Mutations in an antibody Fv against a Paenibacillus HEPN domain-containing protein

The target, a HEPN domain-containing protein from Paenibacillus: MVEIKERLLVLKMHEDVCYSICLYMLQCETMACEAAKAALYNLMKCDSFFVEDSHTKSILLRKESMKCALQLVKLKS

The starting Fv, with its heavy chain (HC) and light chain (LC) each numbered sequentially: VH: QVQLQQSGAELSKPGASVKMSCKASGYSFTVGDMHWIKQRPGQGLEWIGYIMPPDGGTEYNQNFKDKATLTADKSSSTAYMELSSLTSEDSAVYYCARHLVKLDYWGQGTTLTVSS VL: DIQLTQSPSSLAVSAGDNVTMSCKSSQSLLDSDIGKHSLAWYQQKPGQSPKLLIYWASRRFSGVPDRFTGSGSGTDFTLTISRVQVEDLAIYYCHQSLSRSTFGGGTKLEIK

Backbone model:
């Protein structure tokens, strides 16, 4: 439904929140960038994310960012 | 470096309304949600609700949805809470607190006294 | 709605003691989406605003001394302060954000 070009624009607007959460949790810019990219990639594939209202999008974005940061810690431990 | 500066103490009469502010600095205002918490003298912390600065979306504790109204101004990085129909039960310290993952940074509090 | 019950309501100890306080939830605080318990601990010193100590039940916030330890799961959570110092005089609150935000009633720690 939502075109890939539009999805990229939406995700671009949310990069700062995603990165900020990952940096908060990981305290390492390289790891935060890696986790944030993973979260944005996962959301890119989530069709329902792009049709949700802004409140729900914010919740989903924050949860995905936290999940990816936690997964990265597990893989590097 | 994250700072939340709240407006000064308020003295109000029953039945009036009051609007207090919480100015954020040291981070991008739209990145964090802003929560509001009430603490009556000698009592615990009571969650009021939050606002998401990007779009103004709010969620309220059921006990406050007819009492409190949350707004935000992105251009001034300031969140506001208005309390209506004041009673002595509204006399408290009110905190704002930033939520990124948890409520990690809190303002200094605004004291409201409602007296006859 | 999720209720949090803290105990004891107050305790008094000597500097250097270890203390333990409890927070019990009316339902599990496990956030299945992230595999973490949505339970935090806050410290409020006299005349000050609350400060975050512990989140996700056991993860210390940046700058918090390691003598503050959070533990527990499900519905039962504990804050332990080892070798209590005079500056630890405060009220300690637990907080959940799994379903709407709720605070516990607090535990007051006094230093003799």
């Amino acid at each position: 439904m939502v075109e890939i070009k539009e999805r990229l624009l939406v995700l671009k607007m949310h990069e700062d929140v995603c990165y900020s959460i990952c940096l908060y949790m990981l305290q390492c810019e390289t790891m935060a960038c890696e986790a944030a990219k993973a979260a944005l990639y996962n959301l890119m594939k989530c069709d329902s994310f792009f049709v949700e209202d802004s409140h729900t999008k914010s919740i989903l974005l924050r949860k995905e960012s936290m999940k990816c940061a936690l997964q990265l810690v597990k893989l590097k431990s | 470096q994250v700072q939340l500066q709240q407006s000064g103490a308020e003295l109000s009469k029953p039945g009036a309304s009051v609007k207090m502010s919480c100015k954020a600095s040291g981070y991008s205002f739209t990145v964090g949600d802003m929560h509001w918490i009430k603490q009556r003298p000698g009592q615990g912390l009571e969650w009021i609700g939050y606002i998401m600065p990007p779009d103004g979306g709010t969620e309220y504790n059921q006990n406050f949805k007819d009492k409190a109204t949350l707004t935000a101004d992105k251009s001034s990085s300031t969140a506001y809470m208005e309390l209506s129909s004041l009673t002595s039960e509204d006399s408290a310290v009110y905190y704002c607190a930033r939520h990124l993952v948890k409520l990690d940074y809190w303002g200094q509090g605004t004291t409201l006294t409602v007296s006859s | 709605d999720i209720q949090l019950t803290q105990s004891p309501s107050s305790l008094a100890v000597s500097a250097g003691d270890n203390v333990t306080m409890s927070c019990k939830s009316s339902q599990s605080l496990l956030d299945s989406d992230i595999g973490k318990h949505s339970l935090a601990w806050y410290q409020q010193k006299p005349g000050q605003s609350p400060k975050l100590l512990i989140y996700w039940a056991s993860r210390r916030f940046s700058g918090v001394p390691d003598r503050f330890t959070g533990s527990g799961s499900g519905t039962d959570f504990t804050l332990t302060i080892s070798r209590v110092q005079v500056e630890d005089l405060a009220i300690y609150y637990c907080h959940q954000s799994l379903s709407r935000s709720t605070f516990g009633g607090g535990t007051k720690l006094e230093i003799k």

All structures and binding effects were predicted from computer models of the interface, and none was measured.

(1) It seemed that HC Asp33 to Asn and HC Val101 to Ile, placed in the starting sequence, were unfavorable to predicted binding. HC Asp33, in CDR-H1, had formed a salt bridge with target Arg62, and HC Val101, in CDR-H3, had rested against target Tyr24. The candidate could not be positioned reliably, so its contacts offered no explanation. The parent sequence was retained.

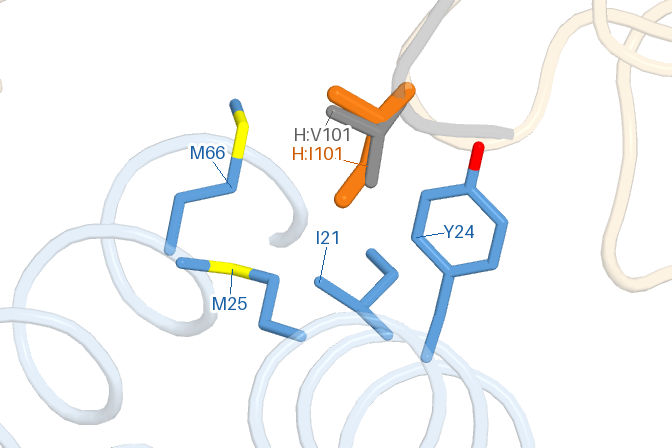
HC Val101 to Ile beside target Ile21, Tyr24, Met25 and Met66, with the old side chain gray, the new one orange and target residues blue. Each close-up shows one of several predicted models, with close polar atoms joined by dashes; a bond that most other predictions lack is treated as absent in the text.

(2) The candidate with HC Lys102 to Ile and LC Arg59 to Val was assessed next, and its predicted binding was stronger than that of the parent sequence. HC Ile102 grazed target Tyr24, where the lysine had made no lasting contact, while LC Val59 gave up a faint contact with target Met25. Elsewhere, HC Val31 gained packing against target Ser20 and LC Trp56 lost target Met66. Removing two positive charges near a largely nonpolar patch may have helped. Both mutations were carried forward.

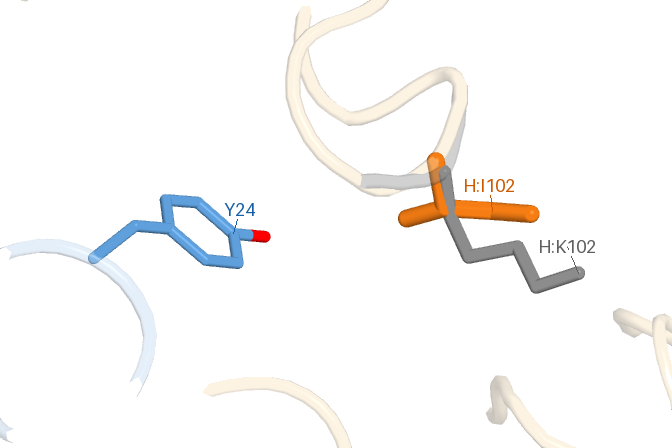
HC Lys102 to Ile beside target Tyr24.

(3) With HC Val31 to Phe, HC Tyr50 to His and HC Ile102 to Val, predicted affinity decreased relative to the parent sequence. HC Phe31 kept target Asp16 and Ser20 but lost target Val17 and the backbone hydrogen bond to target Arg62. HC Tyr50 had both packed and hydrogen-bonded with target His55, which the smaller histidine scarcely reached. HC Val102 still brushed target Tyr24. The losses at the first two positions were the likelier causes, and the candidate was dropped.

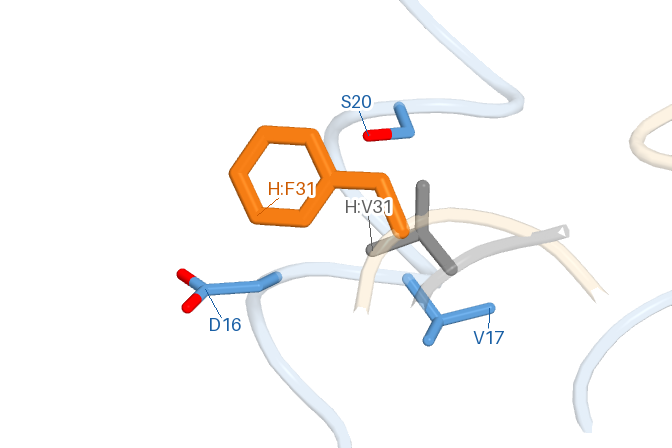
HC Val31 to Phe beside target Asp16, Val17 and Ser20.

(4) What HC Leu100 to Phe, HC Val101 to Leu and LC Phe61 to Leu did to predicted binding was reduce it greatly. HC Leu100 had lain against target Ser20, Ile21 and Tyr24, with its backbone hydrogen-bonded to target Arg62. HC Val101 had also packed against that tyrosine, and LC Phe61 had just reached it. No dependable arrangement emerged for the candidate, possibly because two enlarged side chains crowded CDR-H3. The parent sequence stood.

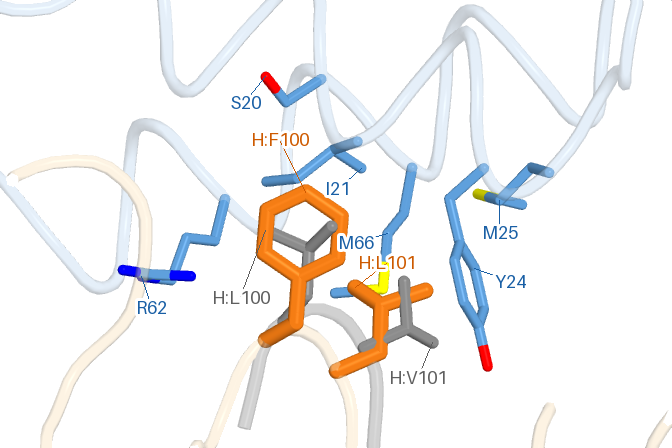
HC Leu100 to Phe and HC Val101 to Leu beside target Ser20, Ile21, Tyr24, Met25, Arg62 and Met66.

(5) HC Pro54 to His and HC Asp55 to Glu, both in CDR-H2, appeared to favor binding in the model. The proline had made no stable contact, whereas HC His54, whose ring can donate a hydrogen bond, reached the backbone of target Met13. The longer HC Glu55 exchanged a hydrogen bond to target Ser54 for one to target His55, a bond HC Tyr50 lost, and packed against both target residues. The loop's wider reach plausibly explained the gain, and this candidate became the parent sequence.

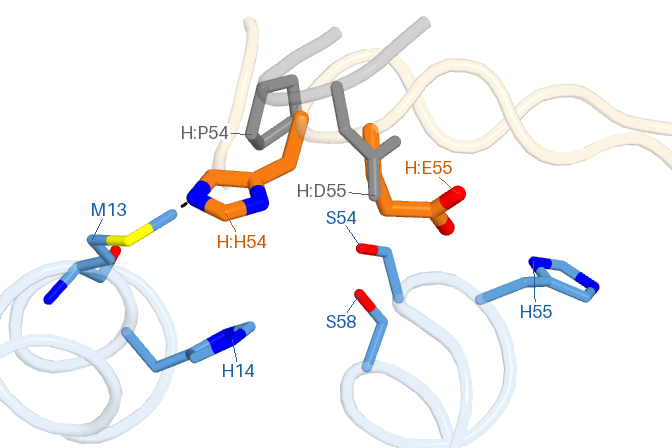
HC Pro54 to His and HC Asp55 to Glu beside target Met13, His14, Ser54, His55 and Ser58.

(6) For the candidate combining HC Asp33 to Ile, HC Met34 to Ala and LC Lys36 to Gln, computed binding was stronger than for the parent sequence. HC Ile33 replaced the salt bridge to target Arg62 with packing, which arginine's long side chain can support, so the charge pair seemed dispensable. HC residue 34 made no steady contact in either form, and LC Gln36 largely withdrew from target Leu70. The hydrogen bond to target His55 passed from HC Glu55 back to HC Tyr50. The contacts did not clearly explain the gain, but all three mutations were kept.

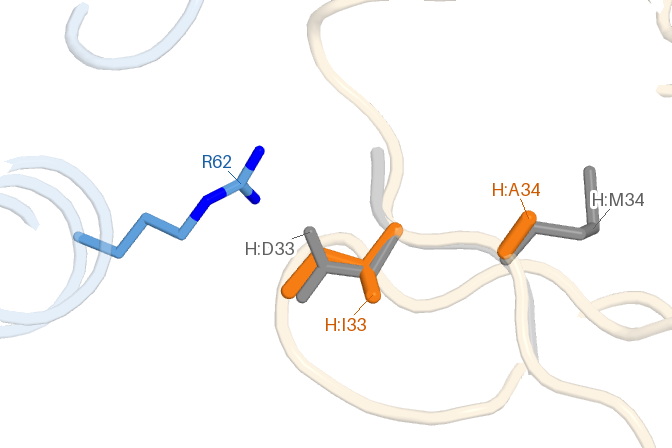
HC Asp33 to Ile and HC Met34 to Ala, shown with target Arg62.

(7) With HC Gly32 to Leu and HC Thr58 to Pro, predicted affinity fell sharply below that of the parent sequence. The original residues had only skimmed target Arg62 and His55, respectively, and neither replacement held a contact. Such small losses suggested a problem of loop shape, since leucine needs much more room than glycine and proline restricts the backbone. The candidate was discarded.

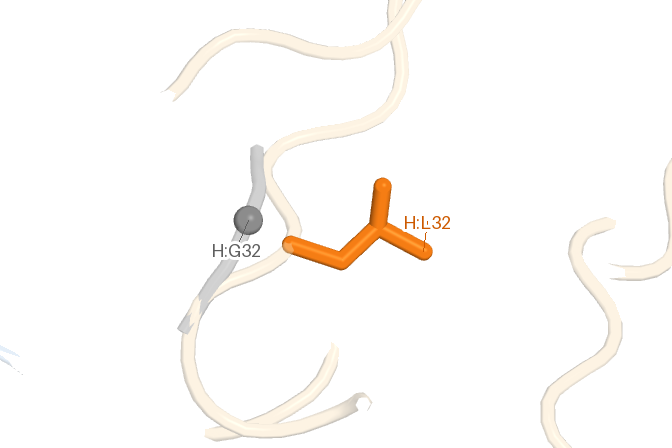
HC Gly32 to Leu, with no target residue near enough to be drawn.

(8) The predicted effect of HC Glu55 to Asp with HC Val101 to Leu was to reduce binding. HC Asp55 hydrogen-bonded to target Ser54 and the backbone of target His55, replacing the glutamate's bond to target Ser58. HC Leu101 added target Ile21 and Met66 to the valine's partners, target Tyr24 and Met25. More extensive contact thus did not mean a better fit, and the contacts left the decline unexplained. Neither mutation was kept.

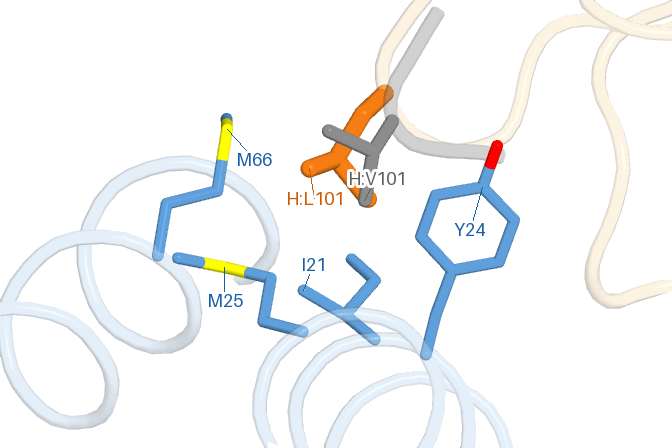
HC Val101 to Leu beside target Ile21, Tyr24, Met25 and Met66.

(9) It seemed that HC Gly32 to Ala and HC Pro53 to Ile, placed in the parent sequence, were favorable to predicted binding. HC Ala32 met target Arg62 as lightly as the glycine had, and HC residue 53 remained without a steady partner. Nearby, however, HC Met52 gained packing against target Ile59 and HC His54 against target Val17, while HC Glu59 took over the hydrogen bond to target His55 from HC Tyr50. The benefit was probably indirect, through a reseating of CDR-H2. Both mutations were adopted.

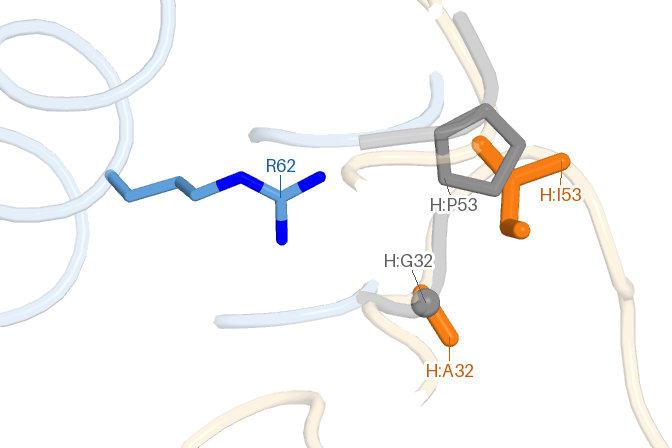
HC Gly32 to Ala and HC Pro53 to Ile, shown with target Arg62.

(10) The candidate bearing HC Leu100 to Lys and LC Ile34 to Met was predicted to bind more weakly than the parent sequence. HC Lys100 hydrogen-bonded to target Ser20 and kept target Tyr24, but lost target Ile21. LC Met34 packed against target Met66 and Lys67 just as the isoleucine had. The likelier cost was therefore a charged group on a surface suited to leucine, and the candidate was set aside.

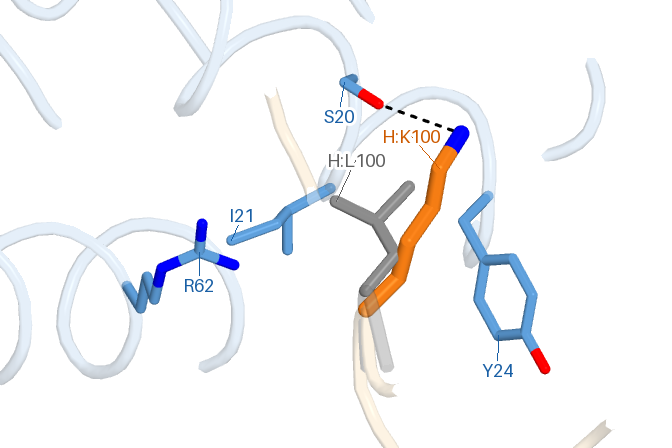
HC Leu100 to Lys beside target Ser20, Ile21, Tyr24 and Arg62.

(11) With HC Ala32 to Met, HC Leu100 to Val and HC Asp104 to Thr, modelled affinity decreased greatly. HC Met32 lost the light contact with target Arg62, the shorter HC Val100 no longer packed against target Ser20, and HC Thr104 lacked the aspartate's hydrogen bond to target Tyr24. HC His54 also left target Met13. As in candidate 7, bulk at HC position 32 may have displaced the loops. The parent sequence was unchanged.

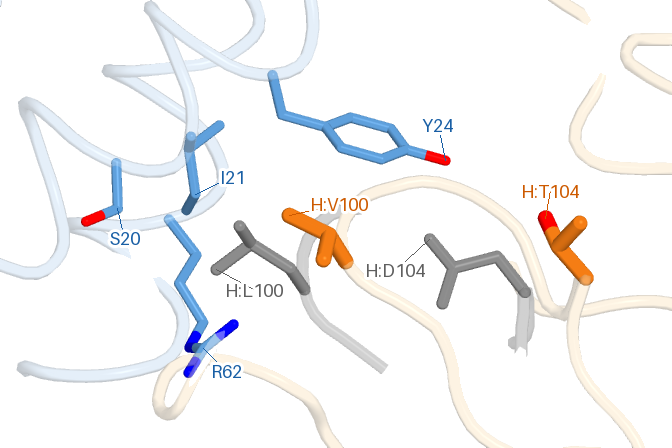
HC Leu100 to Val and HC Asp104 to Thr, shown with target Ser20, Ile21, Tyr24 and Arg62.

(12) What HC Val31 to Arg, HC Leu100 to Met and HC Asp104 to Asn did to computed binding was weaken it severely. HC Arg31 kept the valine's contacts and added a salt bridge to target Asp16, and HC Asn104 preserved the hydrogen bond to target Tyr24. HC Met100, however, held the tyrosine but lost target Ser20 and Ile21, and HC His54 again left target Met13. The new charge pair apparently could not offset these losses, and the candidate was dropped.

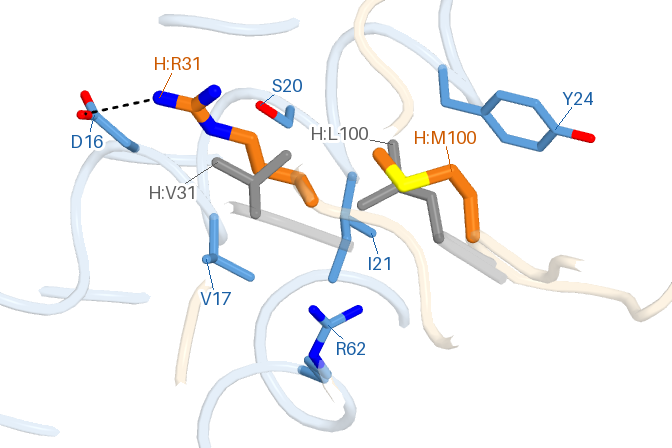
HC Val31 to Arg and HC Leu100 to Met beside target Asp16, Val17, Ser20, Ile21, Tyr24 and Arg62.

(13) HC Tyr50 to Asn with HC Arg98 to Tyr appeared highly unfavorable to predicted binding. The small asparagine lost the ring's packing against target His55, and HC Tyr98 lost the arginine's marginal contact with target Tyr24. HC His54 and HC Glu59 also lost their hydrogen bonds to the target, suggesting a wider loosening around CDR-H2. The parent sequence was retained.

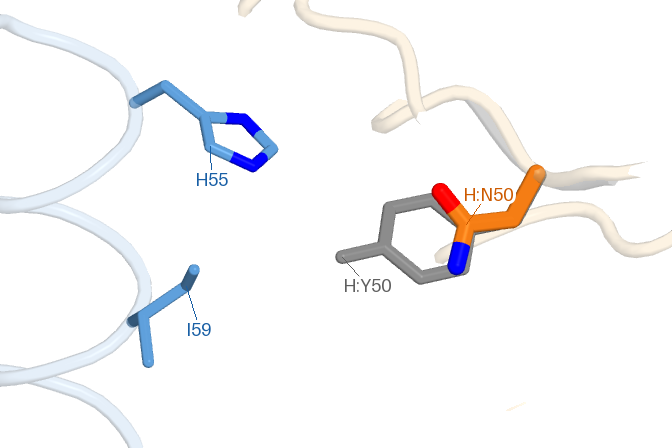
HC Tyr50 to Asn, shown with target His55 and Ile59.

(14) For the candidate with HC His54 to Gln and HC Glu55 to Asp, predicted binding was about on par with that of the parent sequence. The new residues kept the hydrogen bonds to the target Met13 backbone and target Ser58, respectively, but shed the packing against target Met13, His14, Val17 and Ser54. HC Leu100 regained its backbone bond to target Arg62. Hydrogen bonding may thus have mattered more here than packing, and the tolerance of aspartate cast suspicion on HC Leu101 in candidate 8. The mutations were not carried forward.

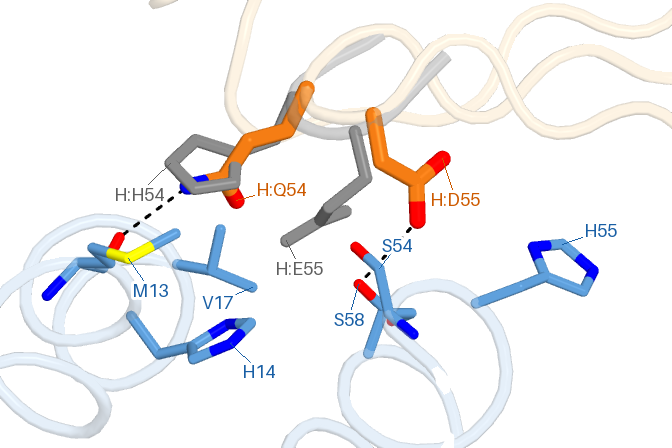
HC His54 to Gln and HC Glu55 to Asp beside target Met13, His14, Val17, Ser54, His55 and Ser58.

(15) With HC Tyr50 to Trp and LC Phe61 to Leu, predicted affinity decreased relative to the parent sequence. HC Trp50 still packed against target His55, and LC Leu61 still grazed target Tyr24, but HC Glu59 lost its hydrogen bond to that histidine. The larger ring may have disturbed this bond, although its effect was not isolated. The candidate was not kept.

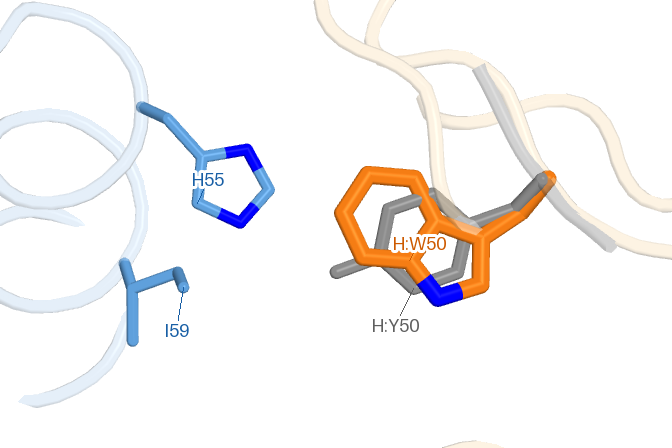
HC Tyr50 to Trp, shown with target His55 and Ile59.

The best design was candidate 9, which also carried the mutations of candidates 2, 5 and 6. It had a confidently modelled interface and was predicted to bind far better than the starting Fv.

Its sequence: VH: QVQLQQSGAELSKPGASVKMSCKASGYSFTVAIAHWIKQRPGQGLEWIGYIMIHEGGTEYNQNFKDKATLTADKSSSTAYMELSSLTSEDSAVYYCARHLVILDYWGQGTTLTVSS VL: DIQLTQSPSSLAVSAGDNVTMSCKSSQSLLDSDIGQHSLAWYQQKPGQSPKLLIYWASVRFSGVPDRFTGSGSGTDFTLTISRVQVEDLAIYYCHQSLSRSTFGGGTKLEIK

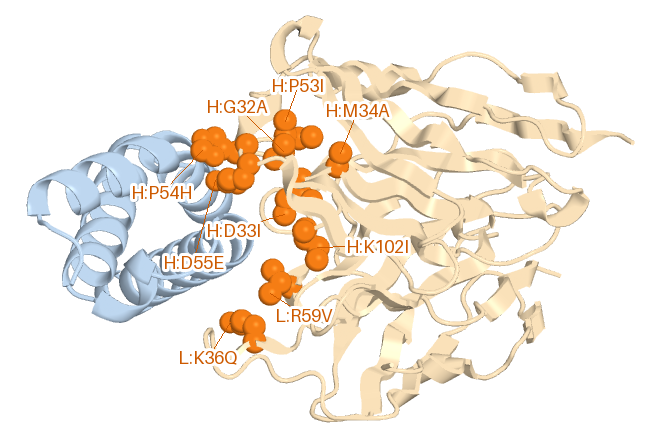
The final complex, with the target pale blue, the binder pale orange and the side chains that differ from the start as orange spheres.

Because mutations always came in groups, preferences at single positions remained inferences. The predictions favored moderately sized aliphatic residues against the target's helices: HC Leu100 on target Ser20, Ile21 and Tyr24, HC Val101 on target Ile21, Tyr24 and Met25, HC Val31 on target Asp16, Val17 and Ser20, and HC Ile33 on target Arg62. They favored aromatic HC Tyr50 and nonpolar HC Met52 against target His55, along with a hydrogen-bond donor at HC 54 for the target Met13 backbone. Acidic residues at HC 55, 59 and 104 supplied hydrogen bonds to target Ser58, His55 and Tyr24, respectively. LC Asp31 and Asp33 paired with target Lys63 and LC Trp56 covered target Met25 and Leu70, though none of these was varied, while LC Ile34 packed against target Met66 and Lys67.

The predictions disfavored every candidate that replaced HC Val31, Tyr50 or Leu100, enlarged HC Val101, or put a residue bulkier than alanine at HC 32, even when it gained a salt bridge or extra packing.